The target was a BCAM0308 family protein from Oryzomicrobium sp.

Target sequence: MKTHHLPARGPVSAGRHQLWEEKIHDSYRRSAKLRQPAACTGCGAVYRQGRWVRHPDEDAPAGNTLCPACLRLRDHFPAGYVILHGADLGARRGELLRLIRHEEAGRNGKGGDGSAQARVMAIEEGEGEWLVTTTDTHLARRIGEALHRTCRGTLDFRYSPGRNLLRVHWTA

Starting binder sequence: QEEPLSESDREFMAVMLRFLERRFPSSSLFENSYFRSQLEMERRRFASPEASSSEAIFFLIRLFRRFVFEYQDRRRRQ

Co-folded model of the target and the binder:
């Protein structure tokens, strides 16, 4: 079933463009009507007290829904976009991939309760430019900040009006 | 009133278009004249000084998502 809104036509020129885009992102925030306990059939995360958290396998309830991150993965609809520009990205490929995966794993490397929604969807490598997509805007921001801290360069952030989408531009 | 397209916005759109074309270069979706005409119309719209940055960015992202979805759906159906 298509659970997310698809516009009947391209950009709506009637000035409702932003509302449609925020409604599409809102479809990934349907926690208010979850039957509890709610568990994700895609990744095993459990919805507890308003949050999706990773759960040890021994007590996990049977999966009965898809969490927002798995919904975005299924629909190929990122919340975060990180664009890397640089002449030497290929030469630093291993370093960059380790940096990106380190941020995905979280501060202590275990992902923590808050990281259930923070996943890298794709890393597309081009000549002098990479595109990293994420299910979570916070992960995209952390990747950008880590790039800036570690590798020097310029960093720019752009949130959508509803803050459901983040673009990160980093230039070496 | 929305902001005019910044250099950062134009760069983002160019990167997205390049990856879309590279990711699916021989896809029947790119050979579909309808999708090519839609993509070319949006490229011209994004080049206009009157283009809204948020409208252009979100529309391009929706096209990218629709293309990836249809490509994967076609591969499953064989």

Every structure and binding effect described here was predicted by computation, not measured.

## Candidate 1: V68D

We begin in the binder's third helix, where Val68 rested against the target's His76. V68D probably improved binding, and this candidate became the template, our best design so far. The binder shifted, and the aspartate kept that contact while adding a hydrogen bond. A polar partner apparently suited the histidine, despite the like charge of target Glu124 nearby.

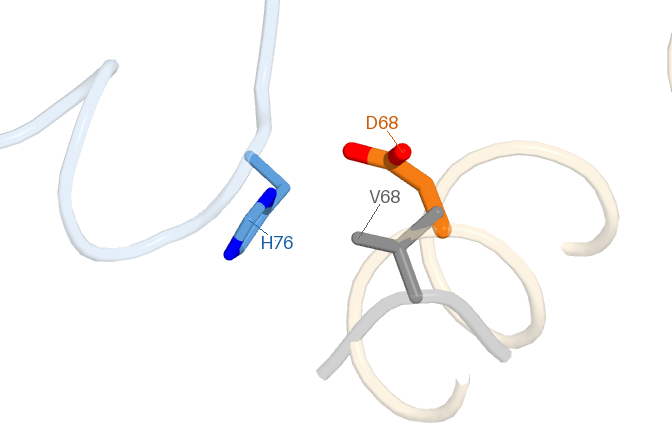
V68D beside His76, with the old side chain gray, the new one orange and target residues blue. These views use one predicted model apiece and draw its polar contacts as dashes; the description keeps to bonds found in a majority of the models.

## Candidate 2: M16R, F19P

In the binder's first helix, Met16 lay against target Tyr81 and Leu131, while Phe19 covered Glu124, Gly126 and Glu129 through Leu131. The M16R, F19P variant lost much of its predicted affinity. No reliable bound arrangement emerged. Either substitution could have been responsible: arginine brought charge to a greasy patch, and proline tends to break helices.

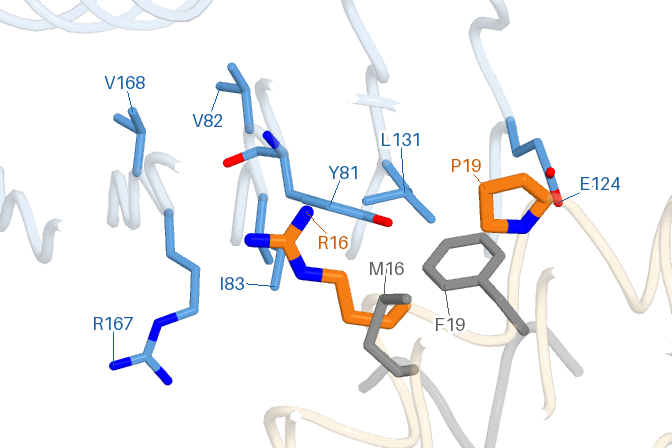
M16R and F19P laid onto the earlier pose, near target Tyr81, Ile83, Glu124 and Leu131.

## Candidate 3: E11D, R62D

The binder's Glu11 touched target His169, and its Arg62 touched Trp20. Together, E11D and R62D enhanced predicted affinity and were carried forward. Asp11 hydrogen-bonded to both His85 and His169, Asp62 made no lasting contact, and binder Ser8 gained bonds to Arg158 and His169. The shorter acid may have fitted the histidines better, though neither substitution was tested alone.

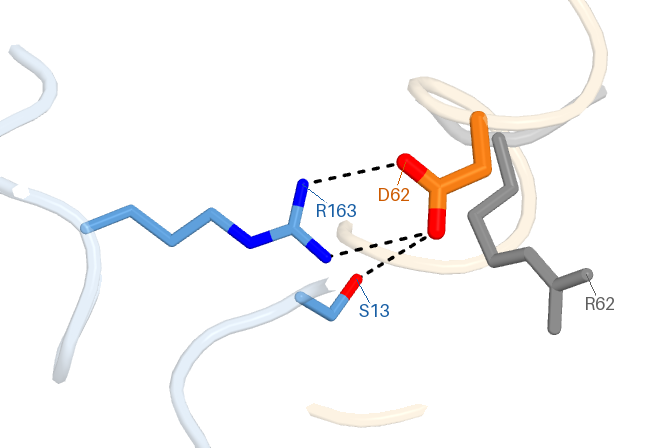
R62D near target Ser13 and Arg163, with the old binder laid onto the new pose.

## Candidate 4: R65A

Arg65, in the binder's third helix, hydrogen-bonded to the backbone of target Asp75 and His76 and leaned on His76 and Phe77. Set against the template, R65A came out behind in predicted affinity. Alanine kept only the Phe77 contact, suggesting that arginine's reach to the backbone mattered.

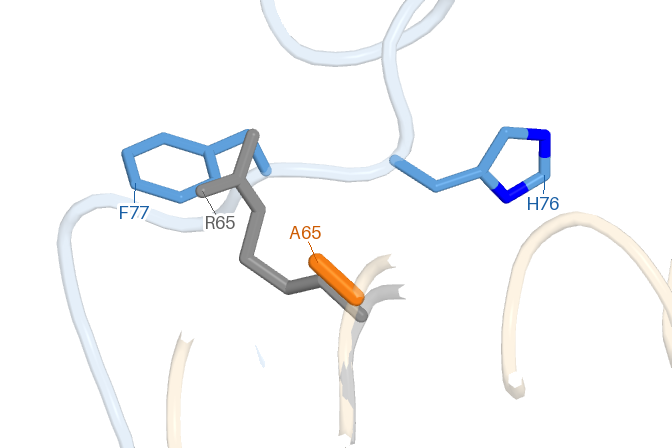
R65A near target His76 and Phe77, with the old binder laid onto the new pose.

## Candidate 5: S28P, F59Q

The binder's Ser28 sat in a loop without steady target contact, and its Phe59 grazed target Arg16. With S28P and F59Q in place, the model suggested better binding, and this became the template. Neither new residue engaged the target, although binder Phe64 now reached Leu131. Proline may have stiffened the loop, but the contacts offered no clear explanation.

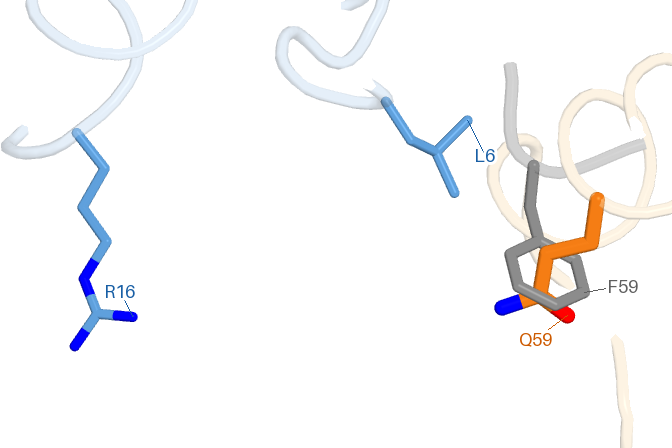
F59Q near target Leu6 and Arg16.

## Candidate 6: D9E, M16L, I61Y

The binder's Asp9 formed a salt bridge with target Arg167, Met16 touched Tyr81, and Ile61 brushed Tyr81 and Leu165. Following D9E, M16L and I61Y, predicted binding was greatly reduced. Glu9 switched to Arg158, Leu16 moved to Leu131, and Tyr61 pressed against Tyr81 and Leu165. Binder Asp11 lost its histidine bonds, so the combination may have displaced the first helix.

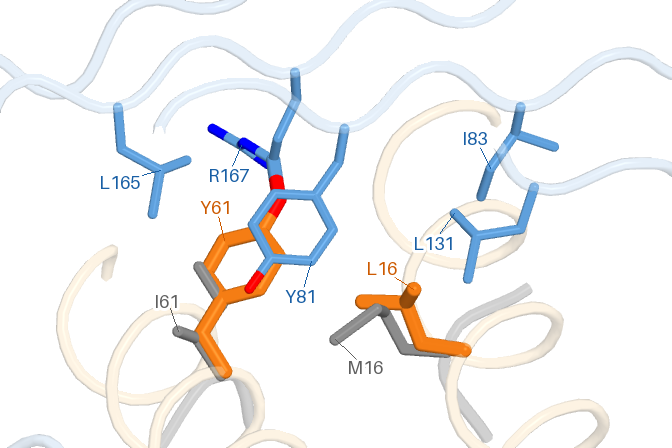
M16L and I61Y near target Tyr81, Leu131 and Leu165, with the old binder laid onto the new pose.

## Candidate 7: E55R, F58G, R65A

Along the binder's third helix, Glu55 had no stable partner, Phe58 lay against target Ser160 and Arg163, and Arg65 held Asp75's backbone and touched Phe77. E55R, F58G and R65A together probably impaired binding, and the template stayed. Arg55 found no partner, Gly58 hardly reached Arg163, and Ala65 lacked the backbone bond. Either truncation could have contributed.

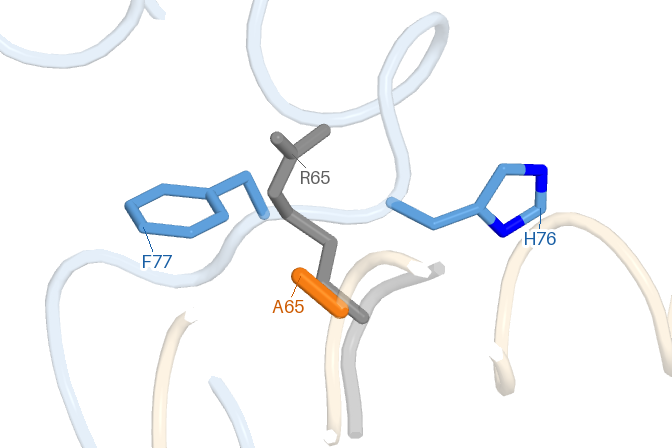
R65A near target His76 and Phe77, with the old binder laid onto the new pose.

## Candidate 8: D11T, V15L

The binder's Asp11 bonded to target His85 and His169, and Val15, a helical turn away, sat on Ile83 and Glu129. The D11T, V15L variant lost substantial affinity in the prediction. Thr11 touched His169 without hydrogen bonding, while Leu15 spread onto both histidines. Its extra contacts apparently could not replace the lost polar ones.

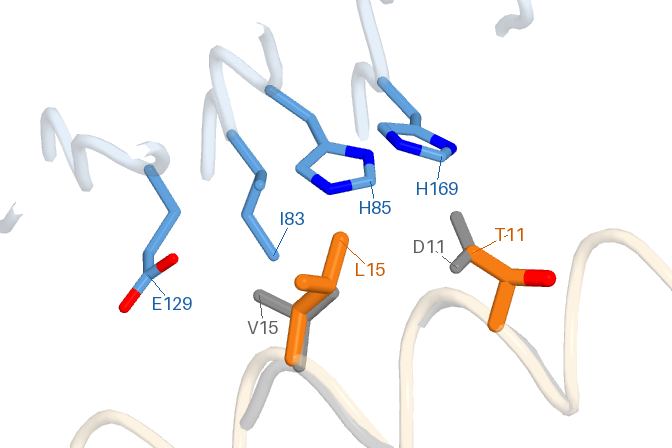
D11T and V15L near target Ile83, His85, Glu129 and His169, with the old binder laid onto the new pose.

## Candidate 9: R65A

R65A returned on the newer template, where binder Arg65 still held target Asp75's backbone and touched Phe77. The substitution reduced predicted affinity. Alanine again retained just Phe77, and added packing elsewhere did not compensate, strengthening the case for the backbone bond.

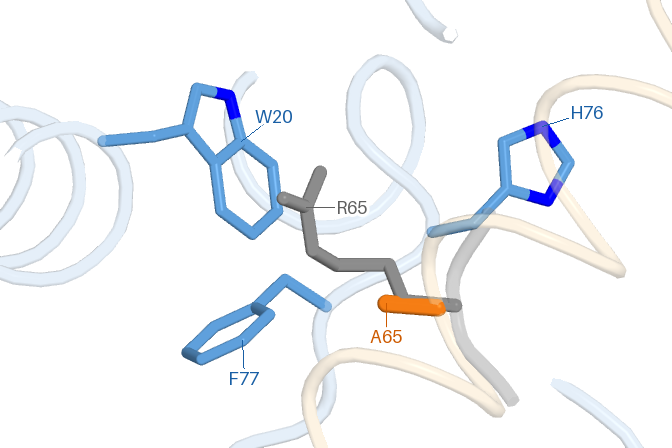
R65A near target Trp20, His76 and Phe77, with the old binder laid onto the new pose.

## Candidate 10: M16F, S54E

The binder's Met16 rested on target Tyr81, while Ser54 had no regular contact. The computed affinity of the M16F, S54E variant came out far behind the template's. Phe16 touched Tyr81 and Leu131, and Glu54 skimmed Ser160 and Arg167. As in candidate 6, binder Asp11 lost its histidine bonds, hinting that flexible methionine let the helix seat better.

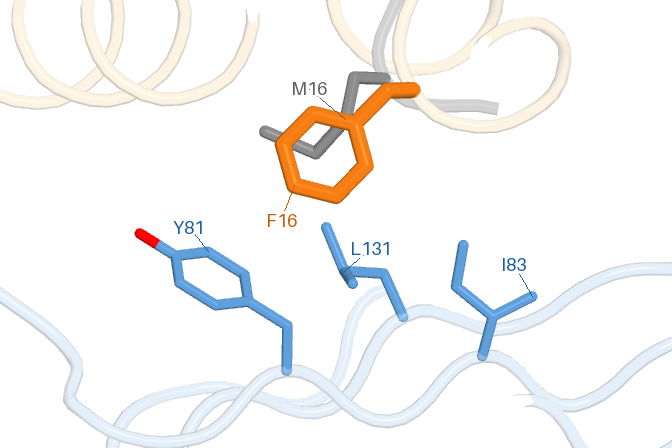
M16F near target Tyr81, Ile83 and Leu131.

## Candidate 11: F58G

Here F58G stood alone, removing the binder ring that lay against target Ser160 and Arg163. With it in place, the binder plausibly bound worse in the model. Glycine scarcely touched Arg163, though binder Met16, Ile57 and Ile61 gained packing. Losing the ring's contacts, or glycine's weak helix preference, may have outweighed those gains.

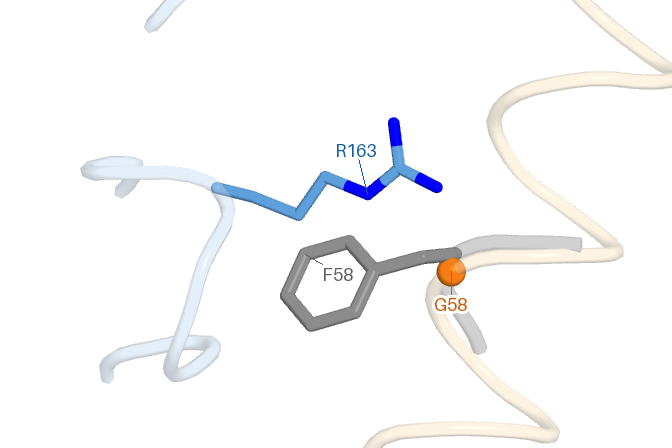
F58G near target Arg163, with the old binder laid onto the new pose.

## Candidate 12: S26E, E31D, F69R

The binder's loop residues Ser26 and Glu31 made no steady target contacts, and Phe69 leaned on target His76. Following S26E, E31D and F69R, predicted binding was essentially unaltered, so the template stayed. The loop acids remained unpartnered, while Arg69 kept His76 and bonded to Asp75's backbone. This position seemed to tolerate either a ring or a long polar chain.

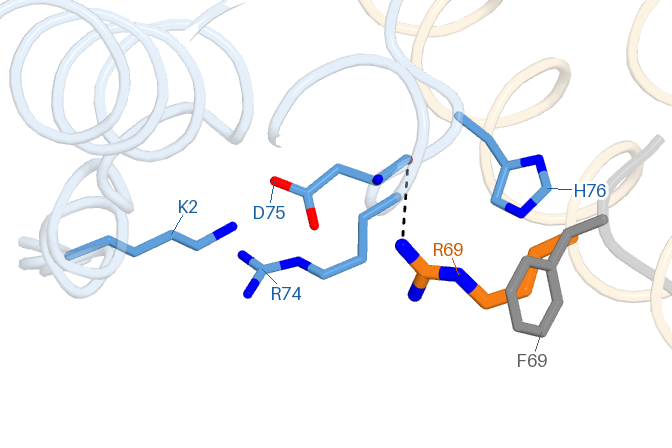
F69R near target Arg74, Asp75 and His76.

## Candidate 13: F58M, F64E

The binder's Phe58 touched target Ser160 and Arg163, and its Phe64 touched Leu131. F58M with F64E probably impaired binding. Met58 retained only Arg163, and Glu64 lost hold of the target. An acid was likely a poor partner for leucine, although either substitution could have carried the cost.

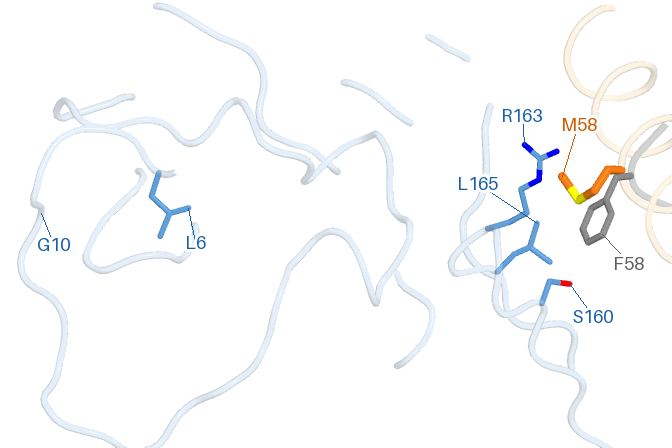
F58M near target Ser160, Arg163 and Leu165.

## Candidate 14: D11N, V15L

We return to binder Asp11, on target His85 and His169, and Val15, on Ile83 and Glu129. The D11N, V15L variant was predicted to lose much of its affinity. Leu15 kept valine's partners, but Asn11 made no steady contact. The histidines may have needed a carboxylate, or leucine, shared with candidate 8, may have been too bulky.

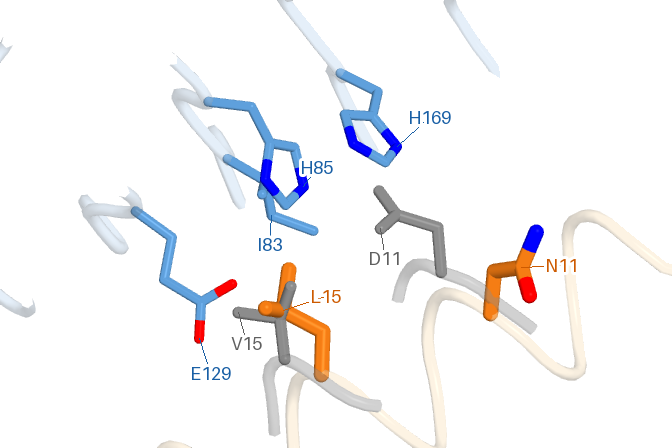
D11N and V15L near target Ile83, His85, Glu129 and His169.

## Candidate 15: R23E

Arg23, in the binder's first helix, lay against target Glu124 and formed a salt bridge with it. The R23E substitution sharply reduced predicted affinity. The model could not place the binder with confidence. Reversing the charge likely turned attraction into repulsion beside the acidic Glu124 and Glu125.

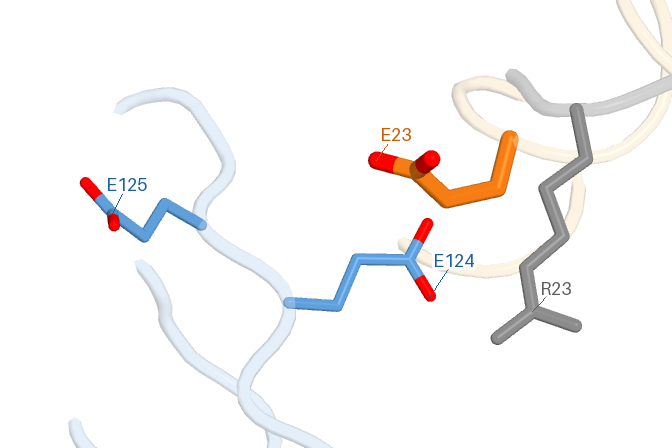
R23E laid onto the earlier pose, near target Glu124 and Glu125.

## Candidate 16: S6D, F58G, Q72E

The binder's Ser6 grazed target Arg158, Phe58 lay on Ser160 and Arg163, and Gln72 touched His76. The S6D, F58G, Q72E variant came out ahead in predicted affinity and became the template. Asp6 formed a salt bridge with Arg158, Gly58 only brushed Arg163, and Glu72 stayed on His76. Since F58G alone had fared worse, the new acids probably supplied the gain, perhaps through that bridge.

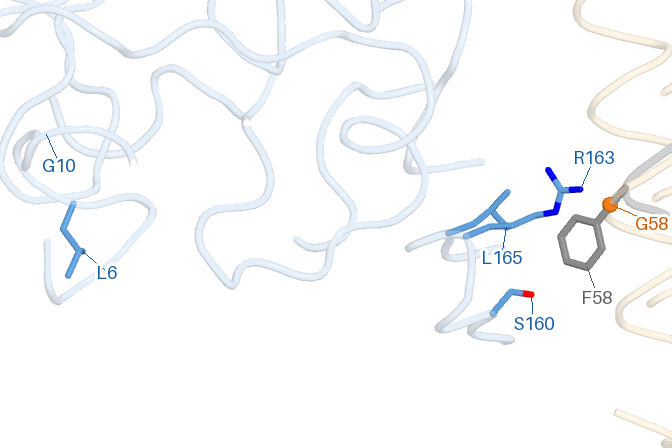
F58G near target Ser160, Arg163 and Leu165.

## Candidate 17: F12L, I57L, G58N

The binder's Phe12 nestled among target Tyr81, Ile83, Arg167 and His169, while Ile57 touched Arg167 and Gly58 skimmed Arg163. With F12L, I57L and G58N in place, modelled binding was much worse. No dependable pose was found. Losing the central aromatic ring was a plausible cause, but it was not isolated.

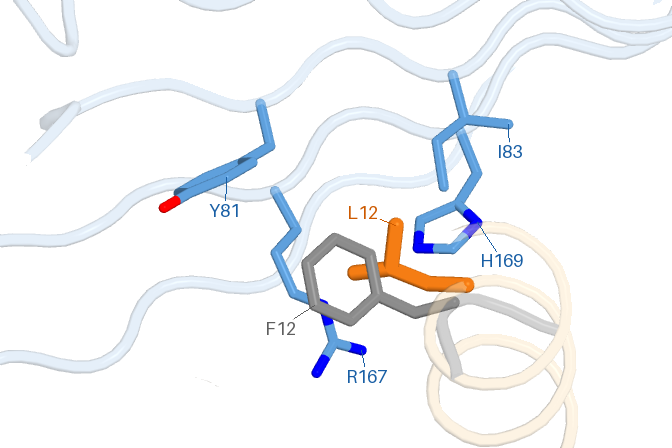
F12L laid onto the earlier pose, near target Tyr81, Ile83, Arg167 and His169.

## Candidate 18: D9E, I57F, F64L

The binder's Asp9 paired with target Arg167, Ile57 rested on that same arginine, and Phe64 touched Leu131. Following D9E, I57F and F64L, predicted binding fell steeply. Glu9 lost the salt bridge and Leu64 disengaged, while Phe57 spread across Ser160, Arg163, Leu165 and Arg167. As in candidate 6, the longer acid may have missed Arg167, though the other substitutions could also have hurt.

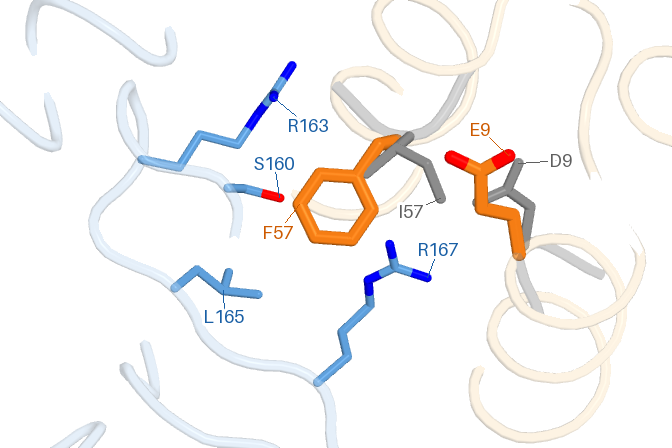
D9E and I57F near target Ser160, Arg163, Leu165 and Arg167, with the old binder laid onto the new pose.

## What the predictions favored

Candidate 16 was the best overall, with a confidently modelled interface and far better predicted binding than the start. It carried S6D, E11D, S28P, F58G, F59Q, R62D, V68D and Q72E.

Final binder sequence: QEEPLDESDRDFMAVMLRFLERRFPSSPLFENSYFRSQLEMERRRFASPEASSSEAIGQLIDLFRRFDFEYEDRRRRQ

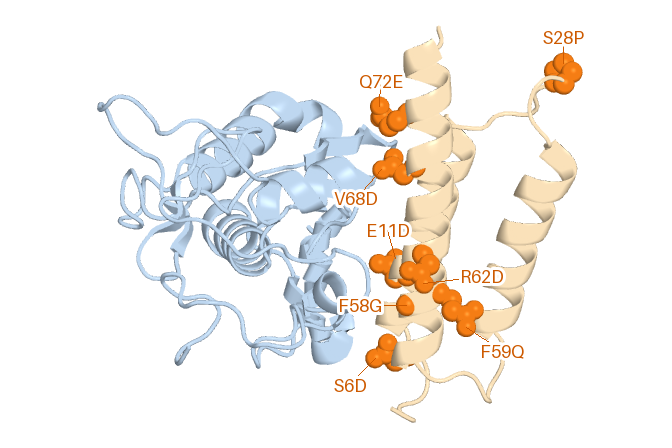
The final complex, with the target pale blue, the binder pale orange and side chains that differ from the start as orange spheres.

The predictions favored a hydrophobic center, with binder Phe12, Val15, Met16, Phe19, Ile61 and Phe64 covering target Tyr81, Ile83, Leu131 and Leu165. Around it, they favored short acids at binder positions 6, 9 and 11, facing Arg158, Arg167 and the His85 and His169 pair. Binder arginines 18, 22 and 23 met the acidic Glu129 and Glu124. At the target's Asp75 and His76, the preference was for hydrogen bonding from binder Arg65 and Asp68.

The clearest things to avoid were an acid at binder position 23 and alanine at 65. Glycine at 58 was unfavorable alone, despite surviving in the final design. Candidates that lengthened Asp9 or replaced Phe12, Val15, Met16 or Phe19 all fared far worse in the predictions, though always with other substitutions present.